# Reshaping a nanobody against a leucine-rich repeat protein

An arginine projects from a helix of our target, the leucine-rich repeat domain-containing protein from Lachnospiraceae, offering both a charged tip and a long flank to pack against. What should a nanobody place around it?

Target sequence: MSDQLNEIGDRAFFGCGSLDLLIIPDSVTKIGQDAFTGTNKQFIIQCSFGSYAEEYARKNKIKYQLV

Starting nanobody: QVQLQESGGGLVQAGGSLRLSCAASGNIRIIRTYGWYRQAPGKERELVASINDDDDTNYADSVKGRFTISRDNAKNTVYLQMNSLKPEDTAVYYCAAARVYFYGPTQEDRGLFPYWGQGTQVTVSS

A model of the two together, with the target as the first chain:
């Protein structure tokens, strides 16, 4: 992801069964509806301590790793 | 950078109970999930229980209803209360920690736990 990215749109990665990992930069402050619905079981978000992406992943029960 | 130290192991009769403790120190603010693993002689290390930063817990089927994982954030300590112990629970028990936030890690996720304690022996006699 570009470090200039500010939002991840609705359904941006909907049904992406081949997506194993996504690094979400601190600049992202909005993630749309169903952005990661249907991703594979091993999918993991990588994000920074205290970032929006961390809070989003936690609230939406998405596996994430602090980097 | 993260250190884990287990305690509370020992010899116990079948049907008995033990409580294991895992004290965490160092840069523990990056940890999002703790796990207890065990390794019996000649077997692979297996996940027994896990707890994440929201206190969601998961258990291996073999220990459900008998073991309880919990934590005390003020003491940076994770516990495994083991009740109704059986001889097949005999193993070295390891505390493990990960920067990964899990909602039910499986045995396949062992490689995502980079931090491990030295282990504590639990022996259950019949």
């Amino acid at each position: 992801m570009s470090d200039q990215l500010n939002e991840i749109g609705d359904r941006a990665f909907f049904g992406c069964g081949s997506l194993d990992l996504l690094i979400i930069p601190d600049s992202v402050t909005k993630i749309g509806q169903d952005a990661f619905t249907g991703t594979n079981k091993q999918f993991i978000i990588q994000c920074s301590f205290g970032s929006y992406a961390e809070e989003y992943a936690r609230k939406n029960k998405i596996k994430y790793q602090l980097v | 950078q993260v250190q884990l130290q287990e305690s509370g192991g020992g010899l116990v009769q079948a049907g008995g109970s033990l409580r294991l403790s895992c004290a965490a120190s160092g840069n523990i603010r990056i940890i999002r999930t703790y796990g207890w693993y065990r390794q019996a002689p000649g077997k692979e290390r297996e996940l027994v229980a896990s707890i994440n930063d929201d206190d969601d817990t998961n258990y291996a089927d073999s220990v459900k209803g008998r073991f309880t994982i919990s934590r005390d954030n003020a003491k940076n300590t994770v516990y495994l209360q083991m009740n109704s112990l059986k001889p097949e629970d005999t193993a070295v028990y390891y505390c493990a920690a990960a920067r990964v936030y899990f909602y039910g890690p499986t045995q396949e996720d062992r490689g995502l736990f980079p931090y491990w304690g030295q282990g504590t022996q639990v022996t259950v006699s019949s």

Nothing here is measured experimentally: structures and binding effects alike are computed predictions. Numbering runs sequentially along each chain, without an antibody scheme, making that arginine target Arg58. Every trial edits the baseline, the best binder so far, and only edits that improve its rank carry forward.

## CDR1, CDR2 and the target helix

Binder Arg32 lies against target Phe49, Tyr64 and Leu66 and pairs with target Glu54, while binder Asp54 pairs with target Arg58. What happens with Arg32Ser and Asp54Leu together?

Prediction: The design ranks lower, with no reliable pose. Removing complementary charges is a plausible cause, though neither edit is isolated.

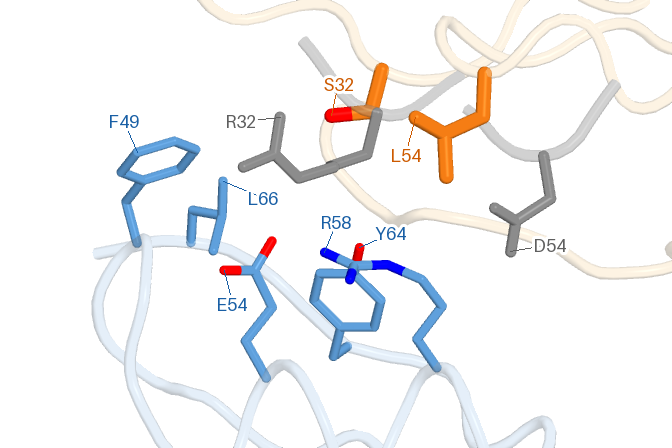
Arg32Ser and Asp54Leu near target Glu54, Arg58 and Tyr64, with old side chains gray, new ones orange and target residues blue. The close-ups each come from a single predicted structure, whose polar contacts are dashed; the text counts only contacts that most of the models share.

Binder Arg29 only grazes target Phe49. What does Arg29Phe do?

Prediction: Predicted affinity is essentially unchanged. The new ring makes equally faint contact.

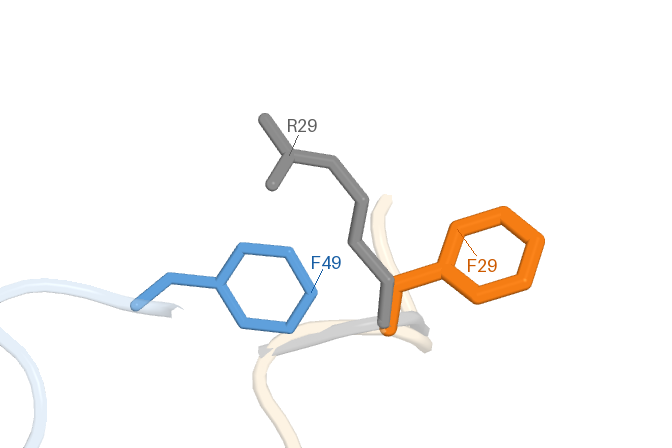
Arg29Phe beside target Phe49.

## CDR3 along the target strand

Binder Tyr103 rests on target Lys61 and hydrogen-bonds to the backbone of target Arg58. How does Tyr103Trp compare?

Prediction: It ranks about level. Tryptophan contacts target Lys61 and Ile62 but lacks the hydrogen bond, perhaps an even trade.

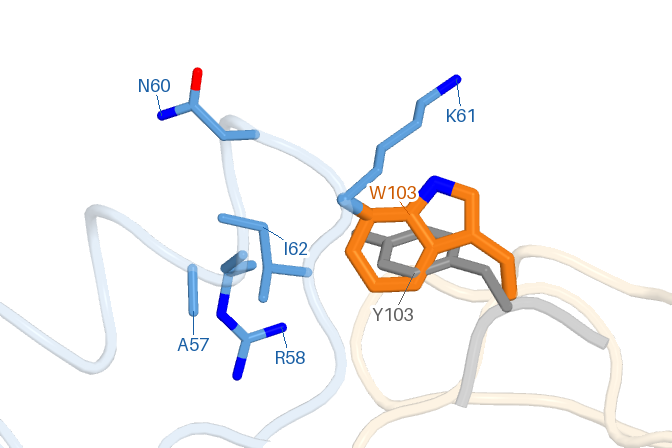
Tyr103Trp with target Arg58, Lys61 and Ile62.

Binder Val100 nestles among target Ile44, Lys63 and Gln65, and binder Glu108 brushes target Gln42. What follows from Val100Lys with Glu108Tyr?

Prediction: The pair is predicted to bind worse, and its placement is uncertain. Lysine may repel target Lys63, but either edit could be responsible.

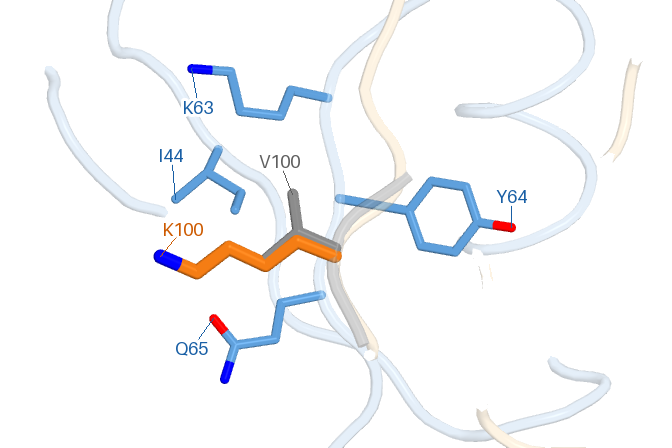
Val100Lys among target Ile44, Lys63 and Gln65.

Binder Arg99 shares a backbone hydrogen bond with target Leu66. Does changing the side chain, as in Arg99Trp, matter?

Prediction: Predicted affinity decreases, and no dependable pose emerges. The bulky ring may keep the backbones from lining up.

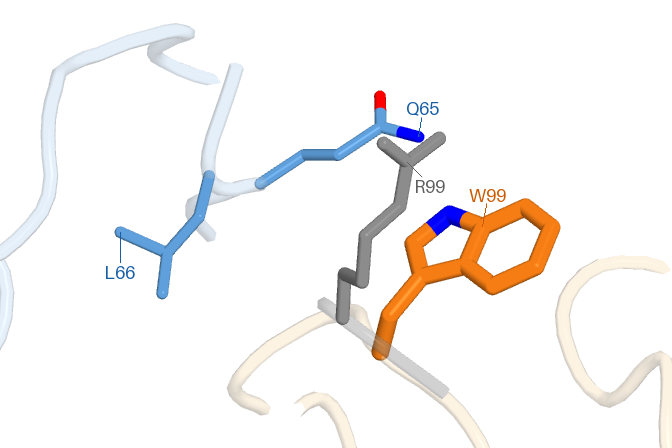
Arg99Trp beside target Gln65 and Leu66.

Binder Tyr101 lies against target Arg58 and Tyr64, pairing backbones with the latter. What about Tyr101Arg?

Prediction: The edit is predicted to destabilize the complex. Without a trustworthy pose, we can only suspect lost ring packing and repulsion from target Arg58.

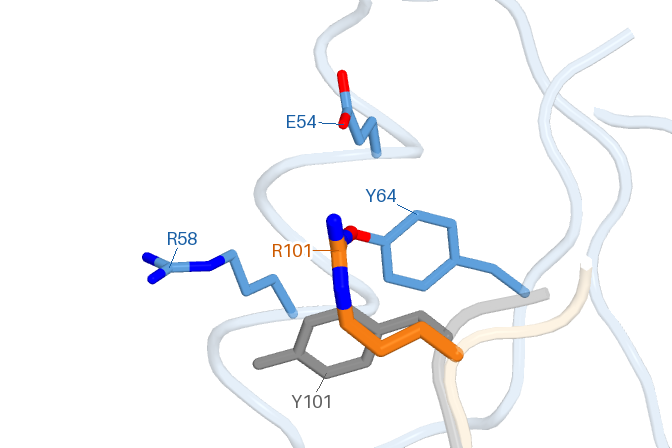
Tyr101Arg with target Glu54, Arg58 and Tyr64.

Return to binder Tyr103, touching target Arg58 and Lys61. What if Tyr103Phe removes its hydroxyl?

Prediction: The rank hardly moves. Like tryptophan, phenylalanine meets target Lys61 and Ile62, suggesting that the hydrogen bond is dispensable.

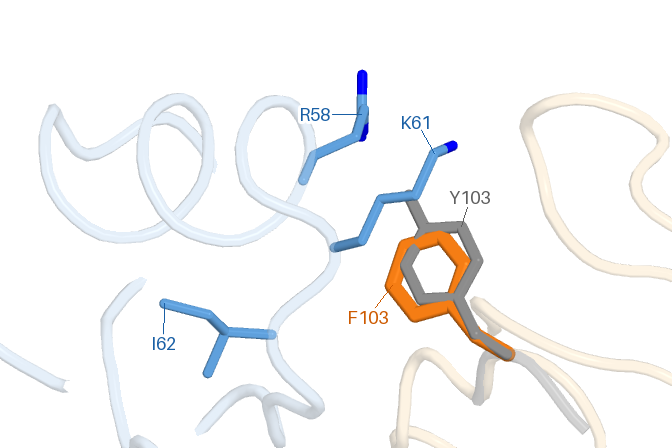
Tyr103Phe near target Arg58, Lys61 and Ile62.

Binder Asp109 just reaches target Gln42 and Lys63. What comes of lengthening it with Asp109Glu?

Prediction: It is predicted to bind about equally well. Glutamate forms a salt bridge with target Lys63, possibly offset by the cost of restraining a flexible side chain.

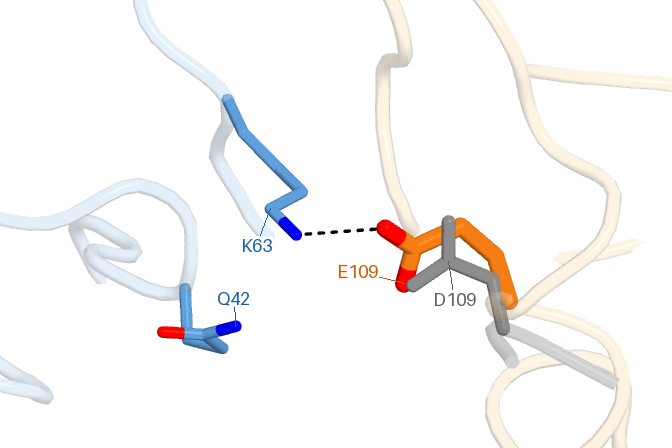
Asp109Glu near target Gln42 and Lys63.

Consider binder Val100 again, among target Ile44, Lys63 and Gln65. How does Val100Thr, exchanging a methyl for a hydroxyl, fare?

Prediction: Predicted affinity increases, and Val100Thr joins the baseline. Threonine gives up target Ile44, stays against Lys63 and hydrogen-bonds to Gln65. It probably suits this partly polar spot by adding a bonding group while keeping valine's branched shape.

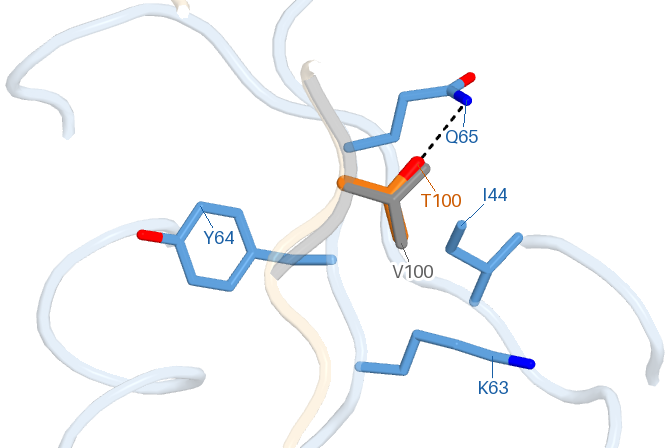
Val100Thr with target Ile44, Lys63 and Gln65.

Binder Arg99 still pairs with the backbone of target Leu66. What does Arg99Ile bring?

Prediction: The design ranks lower. Isoleucine loses that bond and merely skims target Tyr64 and Gln65. Packing also disappears between binder Arg32 and target Tyr64 and Leu66, and between binder Asp54 and target Arg58. Arginine may therefore help seat the neighboring loops.

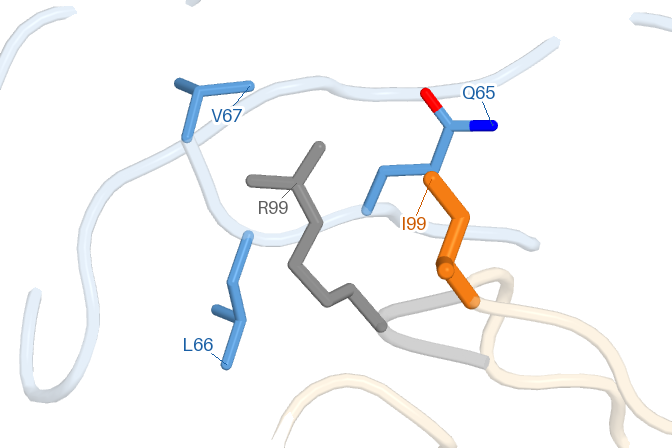
Arg99Ile beside target Gln65, Leu66 and Val67.

## The target's lysine-bearing loop and the interface rim

In this baseline, binder Tyr103 leans on target Lys61. How does the complex respond to Tyr103Pro?

Prediction: The design is predicted to bind far better and becomes the baseline. Proline fits against target Lys61, Ile62 and Lys63. Binder Asp54 and Asp56 gain salt bridges to target Lys61, while binder Asp109 loses one to target Lys63. Proline restricts the backbone, so it may hold CDR3 in a fitting shape that the aromatic residues do not enforce.

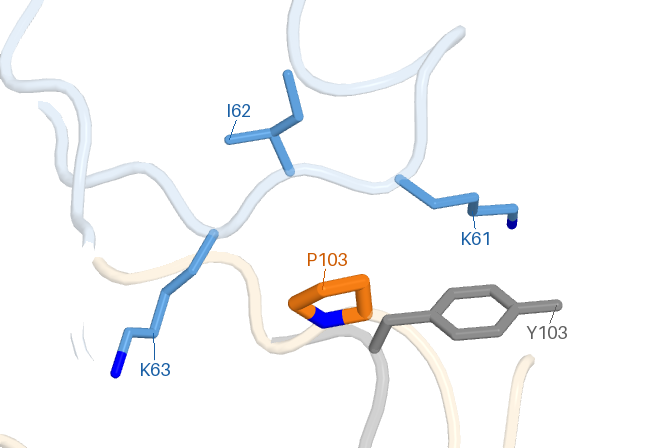
Tyr103Pro with target Lys61, Ile62 and Lys63.

Binder Arg29 now rests on target Phe49, and binder Pro103 spans target Lys61 to Lys63. Where do Arg29Phe and Pro103Lys leave us?

Prediction: Predicted affinity decreases sharply. Phenylalanine keeps its contact, but lysine touches only target Lys61. Since Arg29Phe alone is neutral in the starting design, replacing proline with a flexible positive residue is the likelier cause.

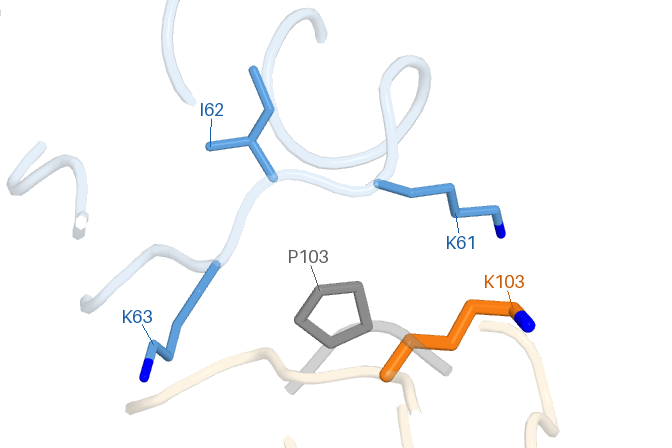
Pro103Lys beside target Lys61, Ile62 and Lys63.

Binder Ile30 grazes target Leu66, and binder Pro114 has no lasting target contact. What do Ile30Thr and Pro114Asp change?

Prediction: The rank stays about the same. So do the contacts, as we might expect for peripheral positions.

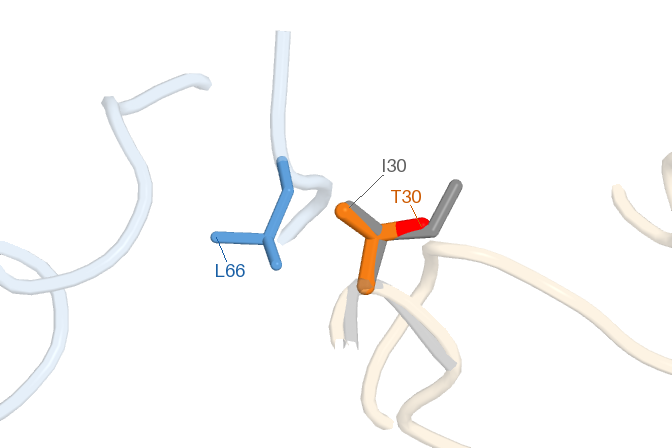
Ile30Thr near target Leu66.

## Around target Arg58 and the adjoining strand

Besides contacting target Arg58 and Tyr64, binder Tyr101 now hydrogen-bonds to target Lys61. What is the effect of Tyr101Phe?

Prediction: Predicted affinity holds steady. The bond to target Lys61 goes, while packing and backbone pairing remain, suggesting that the ring matters more than the hydroxyl.

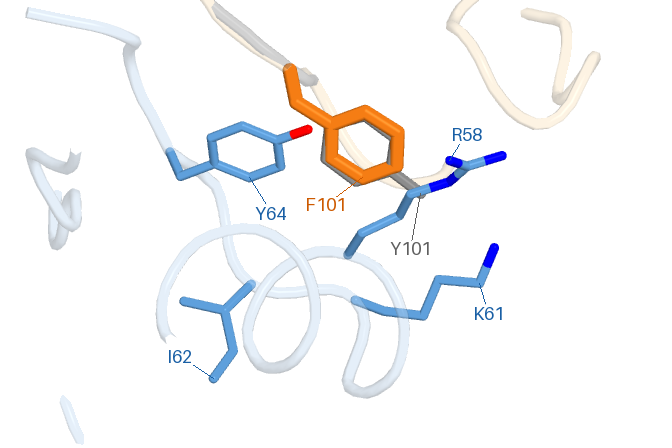
Tyr101Phe among target Arg58, Lys61 and Tyr64.

Binder Asp53 forms a salt bridge with target Arg58, while binder Gly104 makes no consistent contact. How do Asp53Ile and Gly104Glu fare together?

Prediction: They are predicted to stabilize the complex, and both enter the baseline. Isoleucine lies against target Arg58, and binder Asp109 regains its bridge to target Lys63. Binder Glu104 finds no steady partner, yet its charge may complement the target's lysines at a distance. We cannot divide the credit.

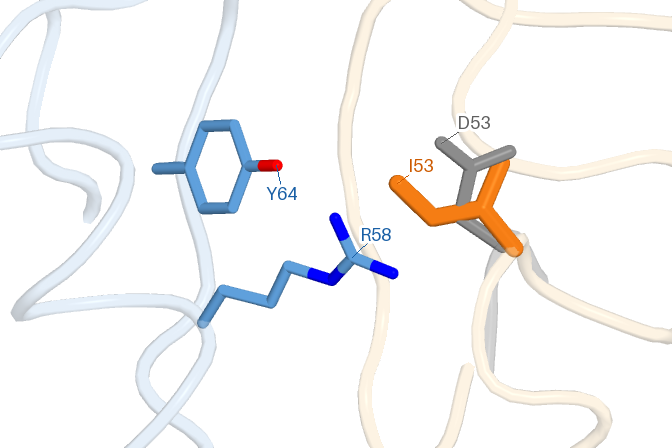
Asp53Ile beside target Arg58 and Tyr64.

Binder Thr100 touches target Lys63 and bonds to target Gln65, while binder Pro103 covers target Lys61 to Lys63. What about Thr100Ser with Pro103Glu?

Prediction: The design ranks far lower. Serine keeps the hydrogen bond and glutamate forms a salt bridge with target Lys61, but neither touches target Ile62 or Lys63. The new charge pair apparently cannot repay the lost packing and rigidity.

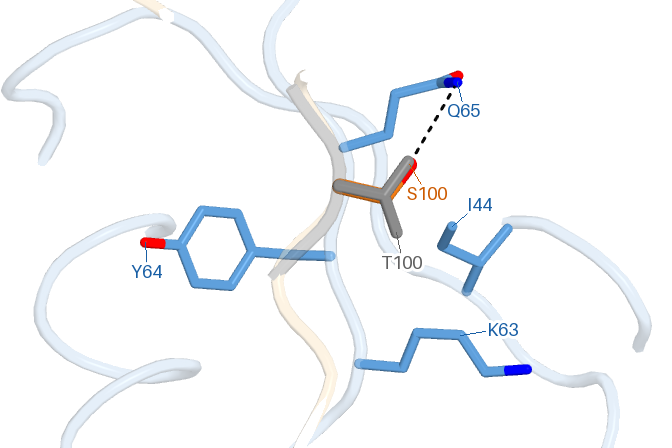
Thr100Ser with target Lys63 and Gln65.

Binder Asp54 bridges to target Arg58 and Lys61, and binder Tyr101 sits against target Arg58 and Tyr64. What results from Asp54Gln with Tyr101Val?

Prediction: This design is predicted to bind far worse, and its pose shifts. Glutamine trades the salt bridges for a hydrogen bond to target Glu54, and valine retains only target Tyr64. Binder Asp56 and Pro103 find new contacts, but binder Arg32 loses target Phe49, Glu54 and its hydrogen bond to Tyr64. The acid, the ring or both probably keep the nanobody oriented.

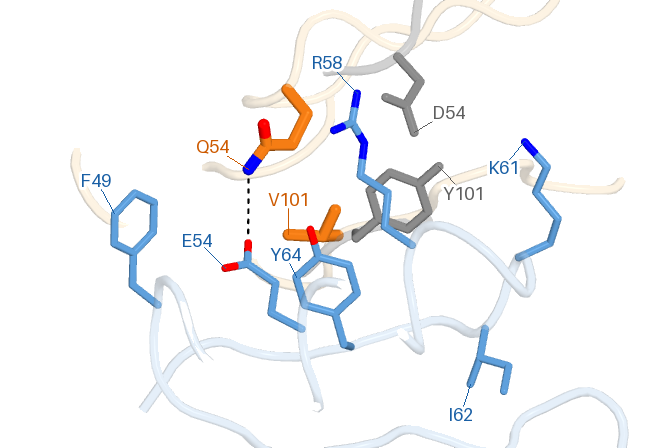
Tyr101Val and Asp54Gln among target Glu54, Arg58, Lys61 and Tyr64.

Binder Ile53 lies against target Arg58. Does Ile53Tyr make a difference?

Prediction: It ranks alongside the baseline, so isoleucine stays. Tyrosine touches the same residue, and its extra bulk seems to add nothing.

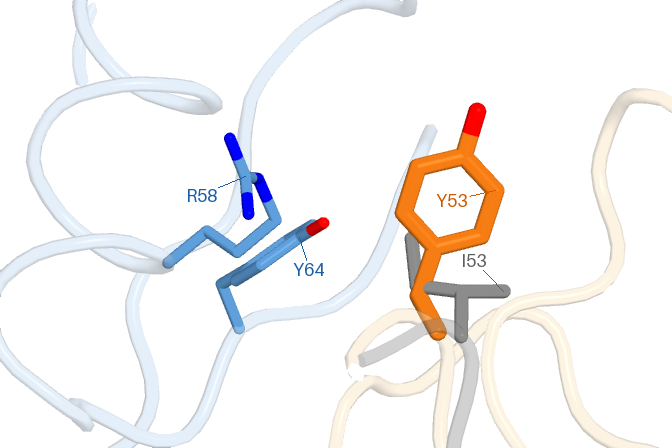
Ile53Tyr near target Arg58 and Tyr64.

## The whole interface

The best design carries Asp53Ile, Val100Thr, Tyr103Pro and Gly104Glu. It ranks far higher than the start, with a confidently predicted interface.

Final sequence: QVQLQESGGGLVQAGGSLRLSCAASGNIRIIRTYGWYRQAPGKERELVASINIDDDTNYADSVKGRFTISRDNAKNTVYLQMNSLKPEDTAVYYCAAARTYFPEPTQEDRGLFPYWGQGTQVTVSS

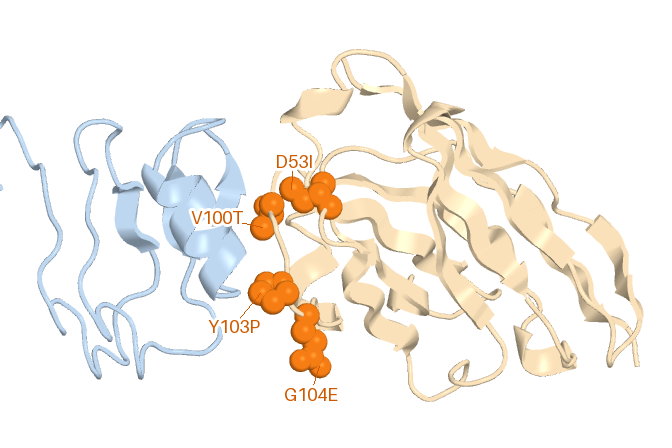
The final complex, with the target pale blue, the binder pale orange and side chains that differ from the start as orange spheres.

So what does this target want? The predictions favor a CDR3 that pairs backbones with target Tyr64 and Leu66, carrying arginine at binder position 99, a small, branched, polar threonine at 100, an aromatic ring at 101 and, above all, proline at 103.

Around that core, they favor keeping binder Arg32 by target Glu54, and binder acids at 54 and 56 facing the positive patch of target Arg58 and Lys61. Binder position 53 accepts isoleucine or tyrosine, at least alongside Glu104. They argue against tryptophan or isoleucine at 99, new positive charges at 100, 101 or 103, and trading the close fit of CDR3 for an extra salt bridge.